Worked Steps in Redesigning a Nanobody Against an IstB-like ATP Binding Protein

The target is an IstB-like ATP binding protein from Actinomycetes; the sequence shown may be only one domain of it. IstB proteins are ATPases best known for assisting the transposition of certain mobile DNA elements. The binder is a nanobody, a single antibody domain that grips mainly through three loops: CDR1, CDR2 and CDR3. Every structure here, and every gain, loss or tie, is a computational estimate and not a laboratory measurement.

Target sequence: MPNGKTFGSWKSELSSIPQATQNALGTLEWVSRRENCVISGPSGTGKRHFIEALCHQAIDADLRVSWFTLETLAATFGRAHVDGSVAWTIAKICRSDIIVVDDIGLLPVGHETAEAFYRLVDAAYERRSLAVTSNIHPSGFDTIMPKTMATATVDRLMRHAHMVETSG
Starting nanobody sequence: QVQLVETGGGLVQAGGSLRLSCAASGNIFFINSMGWFRQAPGKQRELVAAIAIIRKTKYADSVKGRFTISRDNTKGSVYLQMNSLKPEDTAVYYCAAGPGGLRYRDFEYWGRGTQVTVSS

Predicted structure:
């Protein structure tokens, strides 16, 4: 299989992300500082492509990258909850240097999925970098998950984050 | 919690081809990198090819142009197409999986291995 989406296939001049922001995130200095990258905007505006391109560069720099959707994250923690391995599961995920959570805001989420996301955000806080793609701005997370969890999650996710908005 | 099972090894004449397959079972959502390593008698285990979940690949110089790695992310499977095989490719081939990097030390789950023998 050829490589996935890279900066070689990325059309920076066609993106709504400012060039200076693209360049700064492409250095990966935010990863070394344990900061997060949060990209929000409508579907089809290049959010996933840009994060994939950043991850390709990270792997070239010998960093570890893991990739989840909210659904696969919830499935992972659901199994861990049943067999009593939640703490081990969190520790395992946090061995990655960048942890991607893709497709936030496409579907409403239940309590277990919201809890899984919160647990990951809390565990990664100041220890690892999260890269998040979302159809909605984080201020609107309480429209897709319980308000108390949304507030707690956003507080930690955004404390040390580079917020990027895309438009079509 | 992740088990890896290799298939497709065997005996083949030099110049021939084999296709290795590896199936993962268990909690496969932890698998972000997959790869193939090999160990010949008396030698250290070495990388053959690795592939990230975003499909970035890495190959040992000795196999570039002859071997192709691919993966099916929904099944948690990884494949190695081996063409133009040489006697030097004779080894036990191990499937490996890990949380995200492509270096040897980034792989945490290992299969039992499958023998590949290339006769001259």

Residues are numbered sequentially along each chain, not by an antibody scheme. The site on the target combines nonpolar surface with many charges. In the starting model, the binder's CDR1 lies near target residues T72, A75, T76, R79, K92 and I93. Its CDR2 covers C55, H56, I59, D60 and W67, and its CDR3 faces I59, D62, R64, K92 and R95. Each step below makes one mutation in the baseline, the best design so far, and asks how predicted binding changes.

1. Position 53 lies in CDR2 of the binder. Estimate whether I to P at position 53 improves, impairs, or maintains binding.
Result: Likely impairs; the variant is predicted to be worse, and the baseline stays as it was. In the baseline, I53 rests against the target's W67. P53 hardly meets that tryptophan, and elsewhere the hydrogen bond from binder N27 to target R79 disappears. A plausible reason is the loss of nonpolar contact with a large aromatic residue.

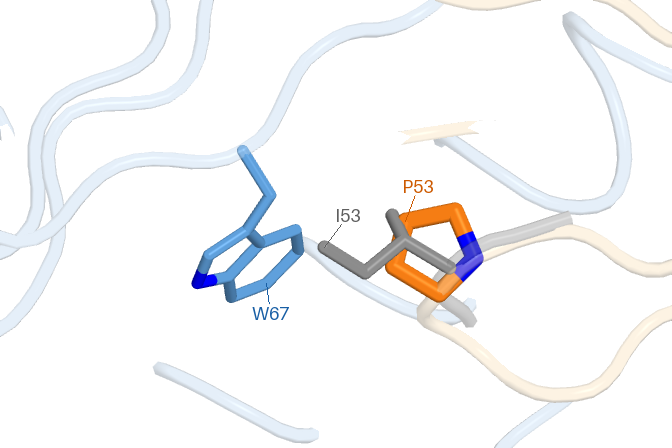
Close-up of I to P at position 53, with the old side chain in gray, the new one in orange and target residue W67 in blue. Dashes in these pictures mark polar contacts in a single prediction; the text follows the consensus of the predictions, so the two can differ.

2. Position 103 is in CDR3. Is the R to G variant at position 103 predicted to bind worse than the baseline?
Result: Yes, worse, so the baseline is kept. R103 lies against target D62, its opposite in charge, while also sitting near the like-charged R64. G103 has no side chain and keeps no steady contact with the target. The likely inference is that losing the arginine's contact with D62 costs more than is gained by relieving the crowding of positive charge at R64.

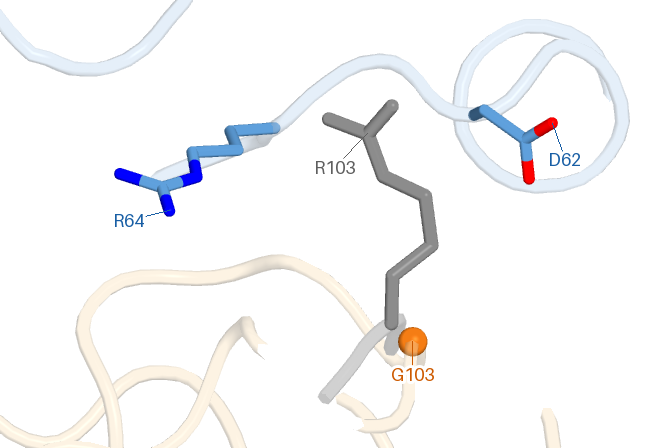
Close-up of R to G at position 103, with target residues D62 and R64.

3. Position 101 is a glycine in CDR3. For binding to the target, is G to L at position 101 an upgrade or a downgrade?
Result: A downgrade, and a large one by prediction; the baseline does not change. G101 only grazes target residues L63 and R64. With L101 the model no longer settles on a trustworthy placement, so its contacts cannot be read. Glycine has no side chain, and the bulk of leucine may simply not fit here, though the contacts cannot confirm it.

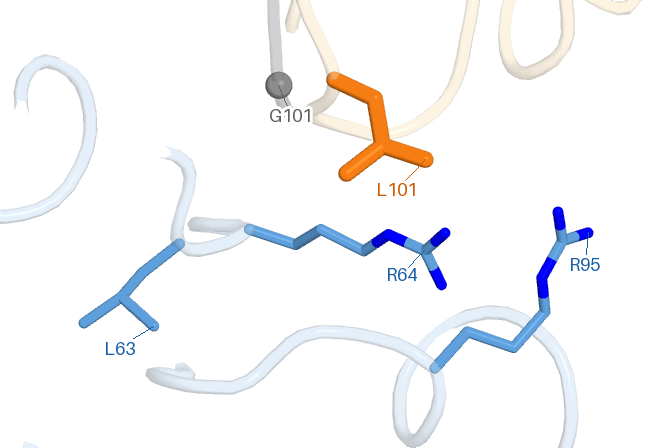
Close-up of G to L at position 101, with target residues L63, R64 and R95.

4. Position 30 is in CDR1. Estimate whether F to D at position 30 improves, impairs, or maintains binding.
Result: Likely impairs; the variant is predicted to be worse and is set aside. F30 nestles among T76, W88, T89, K92 and I93 of the target. D30 gives up that broad contact for a salt bridge with K92. The backbone of binder I54 also gains a hydrogen bond to target H56, while N27 loses its hydrogen bond to R79. It seems that one new charge pair does not repay the lost nonpolar contact.

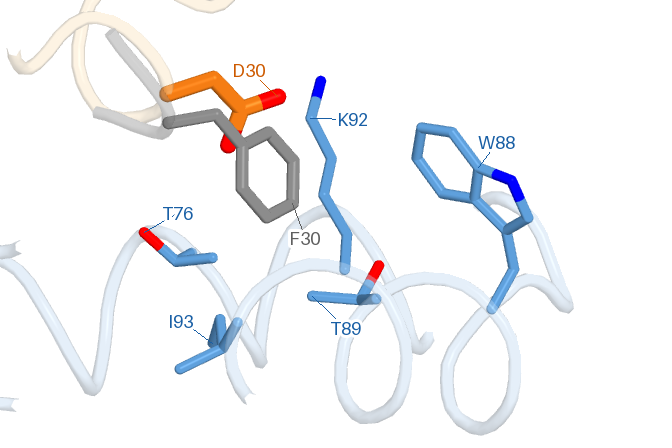
Close-up of F to D at position 30, with target residues T76, W88, T89, K92 and I93.

5. Position 100 is another CDR3 glycine. Is the G to Y variant at position 100 predicted to bind worse than the baseline?
Result: No, it's better, and Y100 is carried forward in the new baseline. G100 merely brushes target R64 and V65. Y100 lies against R64, K92 and R95, and its side chain hydrogen-bonds to the backbone of K92. Nearby, the backbone of binder P99 gains a hydrogen bond to S66, and D106 exchanges its packing on R64 for a salt bridge with it. N27 loses its hydrogen bond to R79, and F30 loses touch with T89. The probable reason is that tyrosine adds a large aromatic surface and a polar group without adding positive charge.

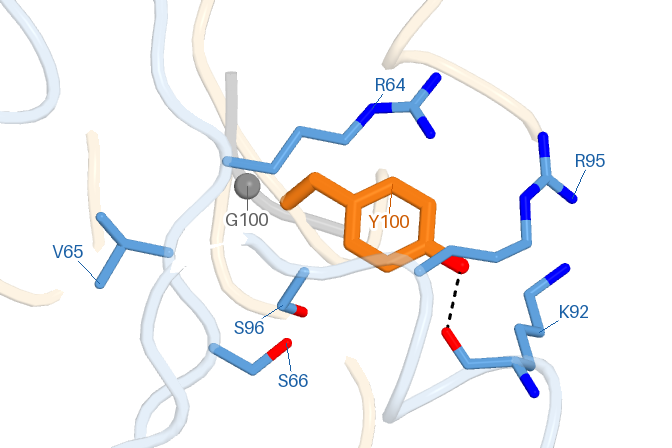
Close-up of G to Y at position 100, with target residues R64, V65, S66, K92, R95 and S96.

6. Position 102 is in CDR3. For binding to the target, is L to F at position 102 an upgrade or a downgrade?
Result: An upgrade by prediction, and F102 joins the baseline. Both L102 and F102 rest on target I59, while binder I54 loses its own contact with I59. The contact list therefore does not explain the gain. Phenylalanine is larger and aromatic, so it may cover the isoleucine more fully, but that is only a guess.

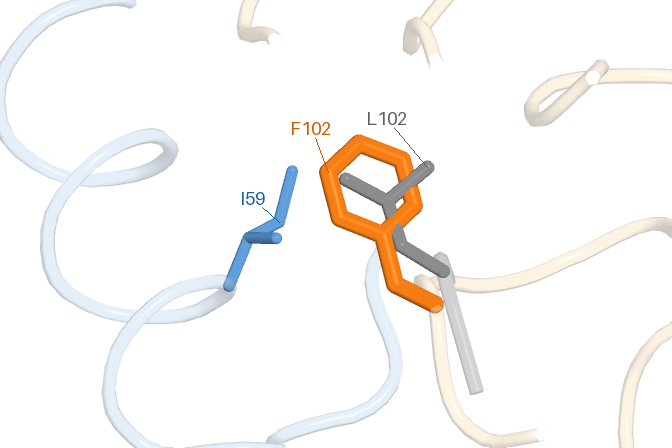
Close-up of L to F at position 102, with target residue I59.

7. Position 52 is in CDR2. Estimate whether A to F at position 52 improves, impairs, or maintains binding.
Result: Likely improves; the prediction is better, and F52 enters the baseline. A52 scarcely reaches target I59. F52 lies against I59, V65 and W67, at the price of I54's contact with C55. The gain plausibly comes from a large nonpolar side chain meeting three largely nonpolar target residues.

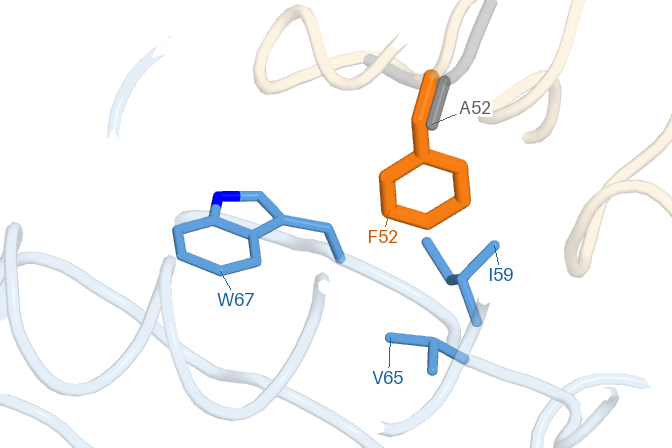
Close-up of A to F at position 52, with target residues I59, V65 and W67.

8. Position 29 is in CDR1. Is the F to E variant at position 29 predicted to bind worse than the baseline?
Result: No, they're comparable, and the baseline stands. F29 leans on T72 and A75 of the target. E29 drops both contacts and forms a salt bridge with R79, while F52 loses its contact with W67. The new attraction between opposite charges may roughly offset the lost packing.

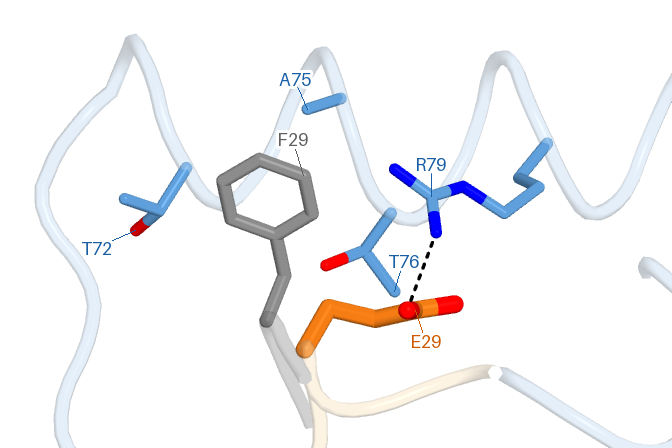
Close-up of F to E at position 29, with target residues T72, A75, T76 and R79.

9. This step returns to position 100 in CDR3, now a tyrosine. For binding to the target, is Y to R at position 100 an upgrade or a downgrade?
Result: A downgrade, and a large one by prediction; Y100 stays. R100 keeps Y100's contacts with R64 and R95 and its side-chain hydrogen bond to the backbone of K92, and it adds contact with S96. It also brings a positive charge close to K92. Changes elsewhere are mixed: R103 gains a salt bridge with D62 and F30 reaches T76 and T89, but F30 loses F68, F52 loses W67 and I54 loses H56. The likeliest reason is repulsion, since the new charge sits among positively charged target residues.

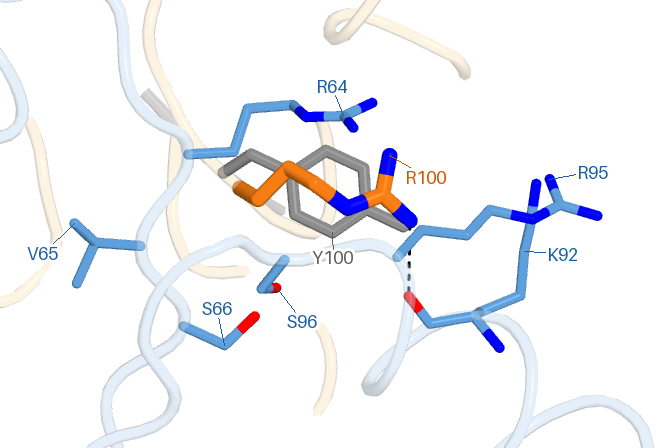
Close-up of Y to R at position 100, with target residues R64, V65, S66, K92, R95 and S96.

10. Position 106 is in CDR3. Estimate whether D to S at position 106 improves, impairs, or maintains binding.
Result: Likely impairs; the prediction is worse, and D106 is retained. D106 packs against target R64 and forms a salt bridge with it. S106 is smaller and uncharged, and it hardly meets the arginine. Losing the attraction between opposite charges is a reasonable explanation.

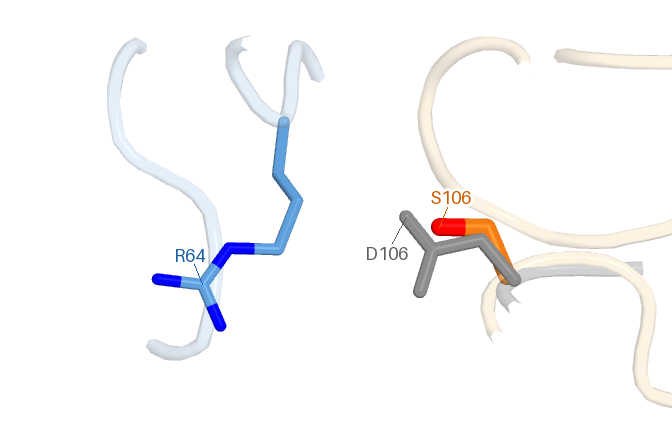
Close-up of D to S at position 106, with target residue R64.

11. Position 30 in CDR1 is tested again. Is the F to M variant at position 30 predicted to bind worse than the baseline?
Result: No, they're comparable, so F30 remains. F30 now touches F68, K92 and I93. M30 keeps these and adds T76, W88 and T89, and F29 gains contact with R79. Against that, N32 and F52 both lose their packing on W67. Methionine is also large and nonpolar, which may be why it can stand in for phenylalanine.

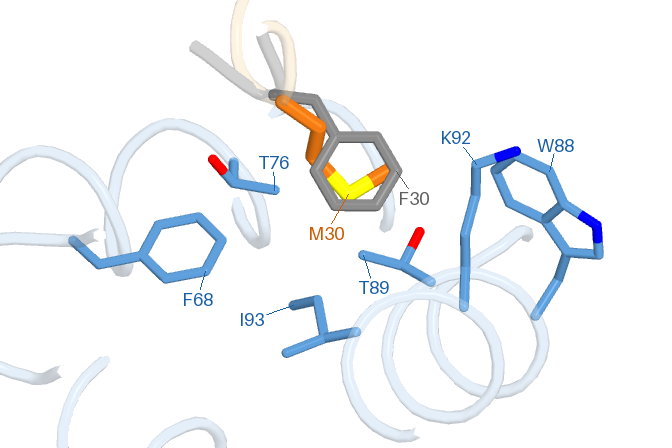
Close-up of F to M at position 30, with target residues F68, T76, W88, T89, K92 and I93.

12. Position 100 in CDR3 comes up once more. For binding to the target, is Y to S at position 100 an upgrade or a downgrade?
Result: A downgrade, again a large one by prediction; the baseline is unchanged. S100 still touches R64, adds V65 and hydrogen-bonds to S96. It loses Y100's contact with R95 and the hydrogen bond to the backbone of K92, and N32 loses its packing on W67. Serine can still hydrogen-bond, so the shortfall probably reflects the missing aromatic bulk.

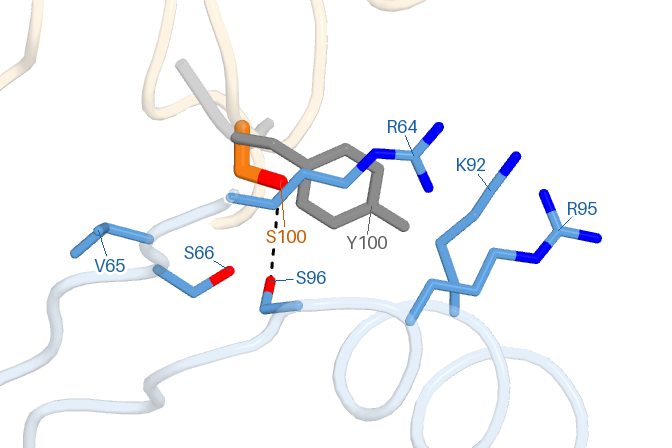
Close-up of Y to S at position 100, with target residues R64, V65, S66, K92, R95 and S96.

13. Position 56 is in CDR2. Estimate whether K to Y at position 56 improves, impairs, or maintains binding.
Result: Likely maintains; the two are predicted to be about equal, and K56 stays. K56 packs on H56 and I59 of the target and forms a salt bridge with D60. Y56 replaces the salt bridge with a hydrogen bond to D60 and spreads its contact over N3, T6, H56, I59 and D60. F29 also gains contact with R79. Wider aromatic contact may make up for the lost charge pair.

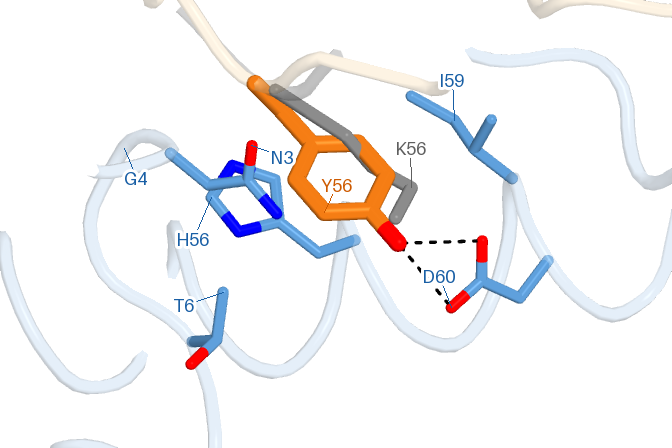
Close-up of K to Y at position 56, with target residues N3, G4, T6, H56, I59 and D60.

14. Position 106 in CDR3 is tried with another side chain. Is the D to Q variant at position 106 predicted to bind worse than the baseline?
Result: Yes, worse, and D106 is kept. Q106 still packs on target R64 but has no charge, so the salt bridge is gone. F52 loses W67, while F29 gains R79, F30 gains T89 and R103 no longer crowds R64. Because contact with R64 survives, the missing negative charge is the likely cause.

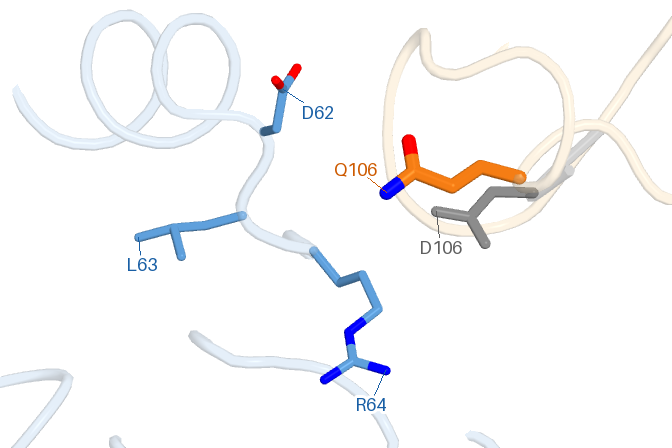
Close-up of D to Q at position 106, with target residues D62, L63 and R64.

15. Position 109 is near the end of CDR3. For binding to the target, is Y to V at position 109 an upgrade or a downgrade?
Result: Neither; a sideways move by prediction, and the baseline holds. Y109 only skims target K92 in this baseline, and V109 makes no lasting contact at all. With so little contact to lose, a small effect is unsurprising.

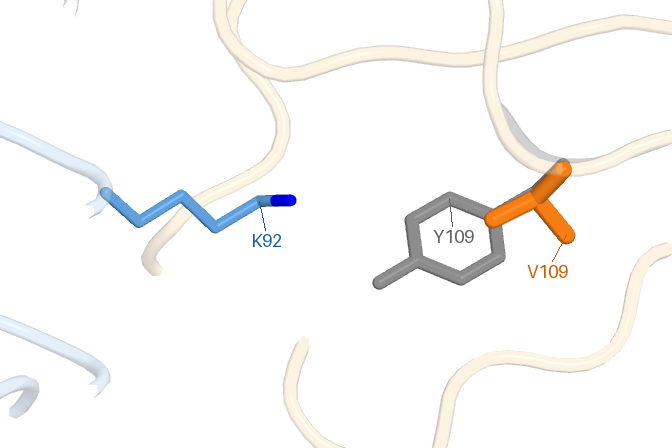
Close-up of Y to V at position 109, with target residue K92.

16. Position 55 is in CDR2. Estimate whether R to A at position 55 improves, impairs, or maintains binding.
Result: Likely maintains; the prediction is about even, and R55 stays. R55 just grazes N3 and G4 of the target, while the smaller A55 settles against N3. The arginine's charge has no partner here, so removing it probably costs little.

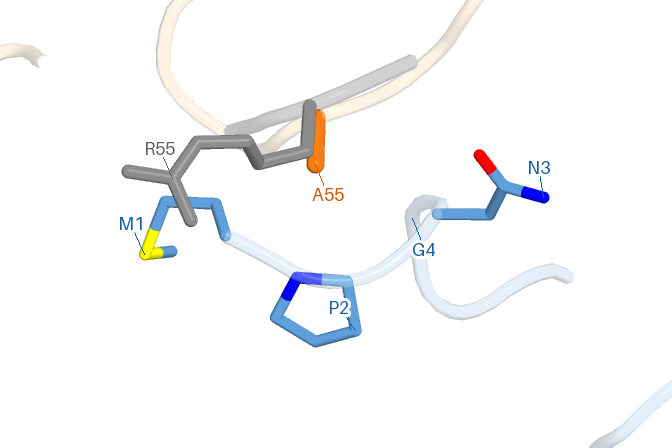
Close-up of R to A at position 55, with target residues M1, P2, N3 and G4.

17. Position 101 in CDR3 is still glycine. Is the G to K variant at position 101 predicted to bind worse than the baseline?
Result: Yes, and by a wide margin; G101 is kept. On paper the contacts look richer. K101 packs on D62, L63 and R64, forms a salt bridge with D62, and hydrogen-bonds through its side chain to the backbone of D62 and L63. R103 also gains a salt bridge with D62, though it loses its packing there, as D106 does on R64 and I54 on H56. These contacts do not explain so large a drop. One possibility is that position 101 has little room for any side chain.

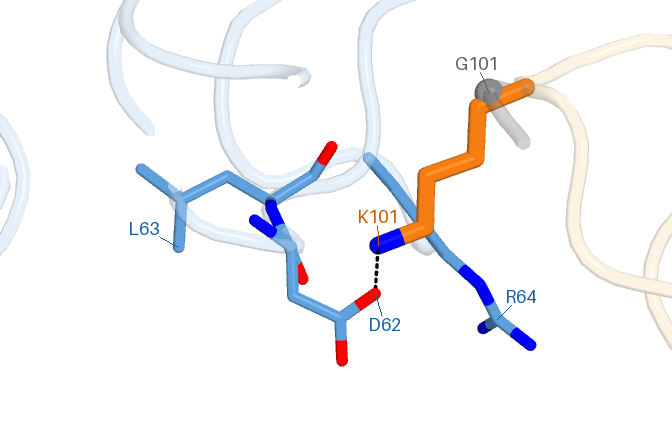
Close-up of G to K at position 101, with target residues D62, L63 and R64.

18. Position 55 in CDR2 is revisited. For binding to the target, is R to Y at position 55 an upgrade or a downgrade?
Result: Neither; the variant is predicted to be on a par with the baseline, which stays. Y55 makes no steady contact with the target, whereas R55 made only a fleeting one. Elsewhere F30 gains T89 and F52 loses W67. The side chain at this position appears to matter little to the interface.

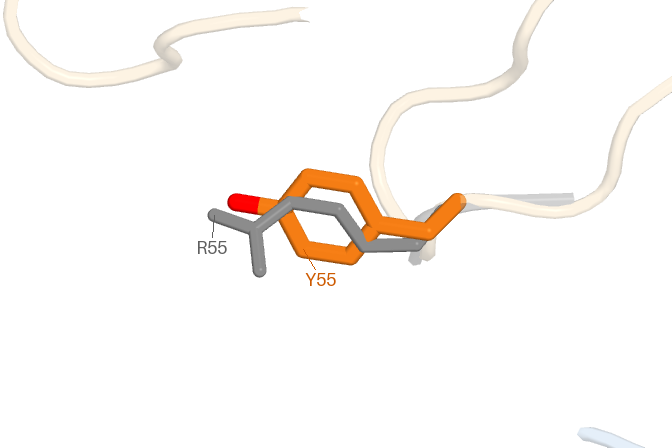
Close-up of R to Y at position 55, where no target residue is close enough to be drawn.

The overall best design is the baseline reached at step 7. It carries three mutations: G to Y at position 100, L to F at position 102 and A to F at position 52. It is predicted to bind far better than the starting nanobody, and its modelled interface is confident.

Final nanobody sequence: QVQLVETGGGLVQAGGSLRLSCAASGNIFFINSMGWFRQAPGKQRELVAAIFIIRKTKYADSVKGRFTISRDNTKGSVYLQMNSLKPEDTAVYYCAAGPYGFRYRDFEYWGRGTQVTVSS

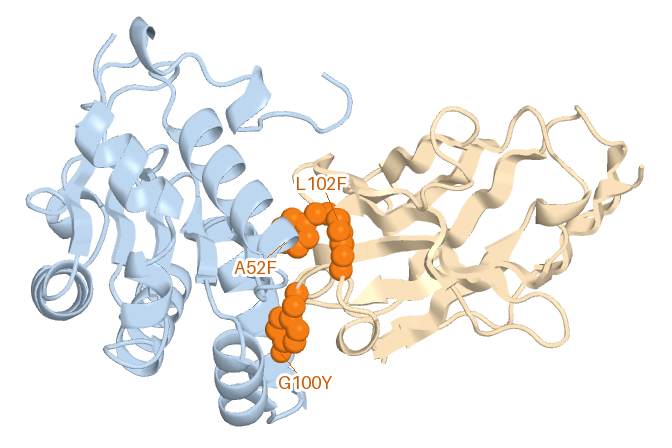
The whole final complex, with the target in pale blue, the binder in pale orange and the side chains that differ from the start shown as orange spheres.

What does this target want from a binder? The predictions favor large nonpolar or aromatic side chains over its nonpolar patches. Phenylalanine at position 52, facing I59, V65 and W67, is favored over alanine. Phenylalanine at 102, facing I59, is favored over leucine, though the contacts do not show why. Position 30 accepts phenylalanine or methionine but not aspartate, and isoleucine at 53 is preferred to proline beside W67.

Around R64, K92 and R95, the predictions favor tyrosine at position 100; glycine, serine and arginine all fare worse there. Position 106 calls for the negative charge of aspartate to pair with R64, since neither serine nor glutamine replaces it. Arginine at 103, next to D62, is better than glycine.

Two things are best avoided: an added positive charge at position 100, and a side chain at position 101, where both leucine and lysine are predicted to be very harmful. Positions 29, 55, 56 and 109 tolerate the changes tried, so they offer freedom for other design goals. All of this advice rests on predictions, and whether any of these designs truly binds remains unknown.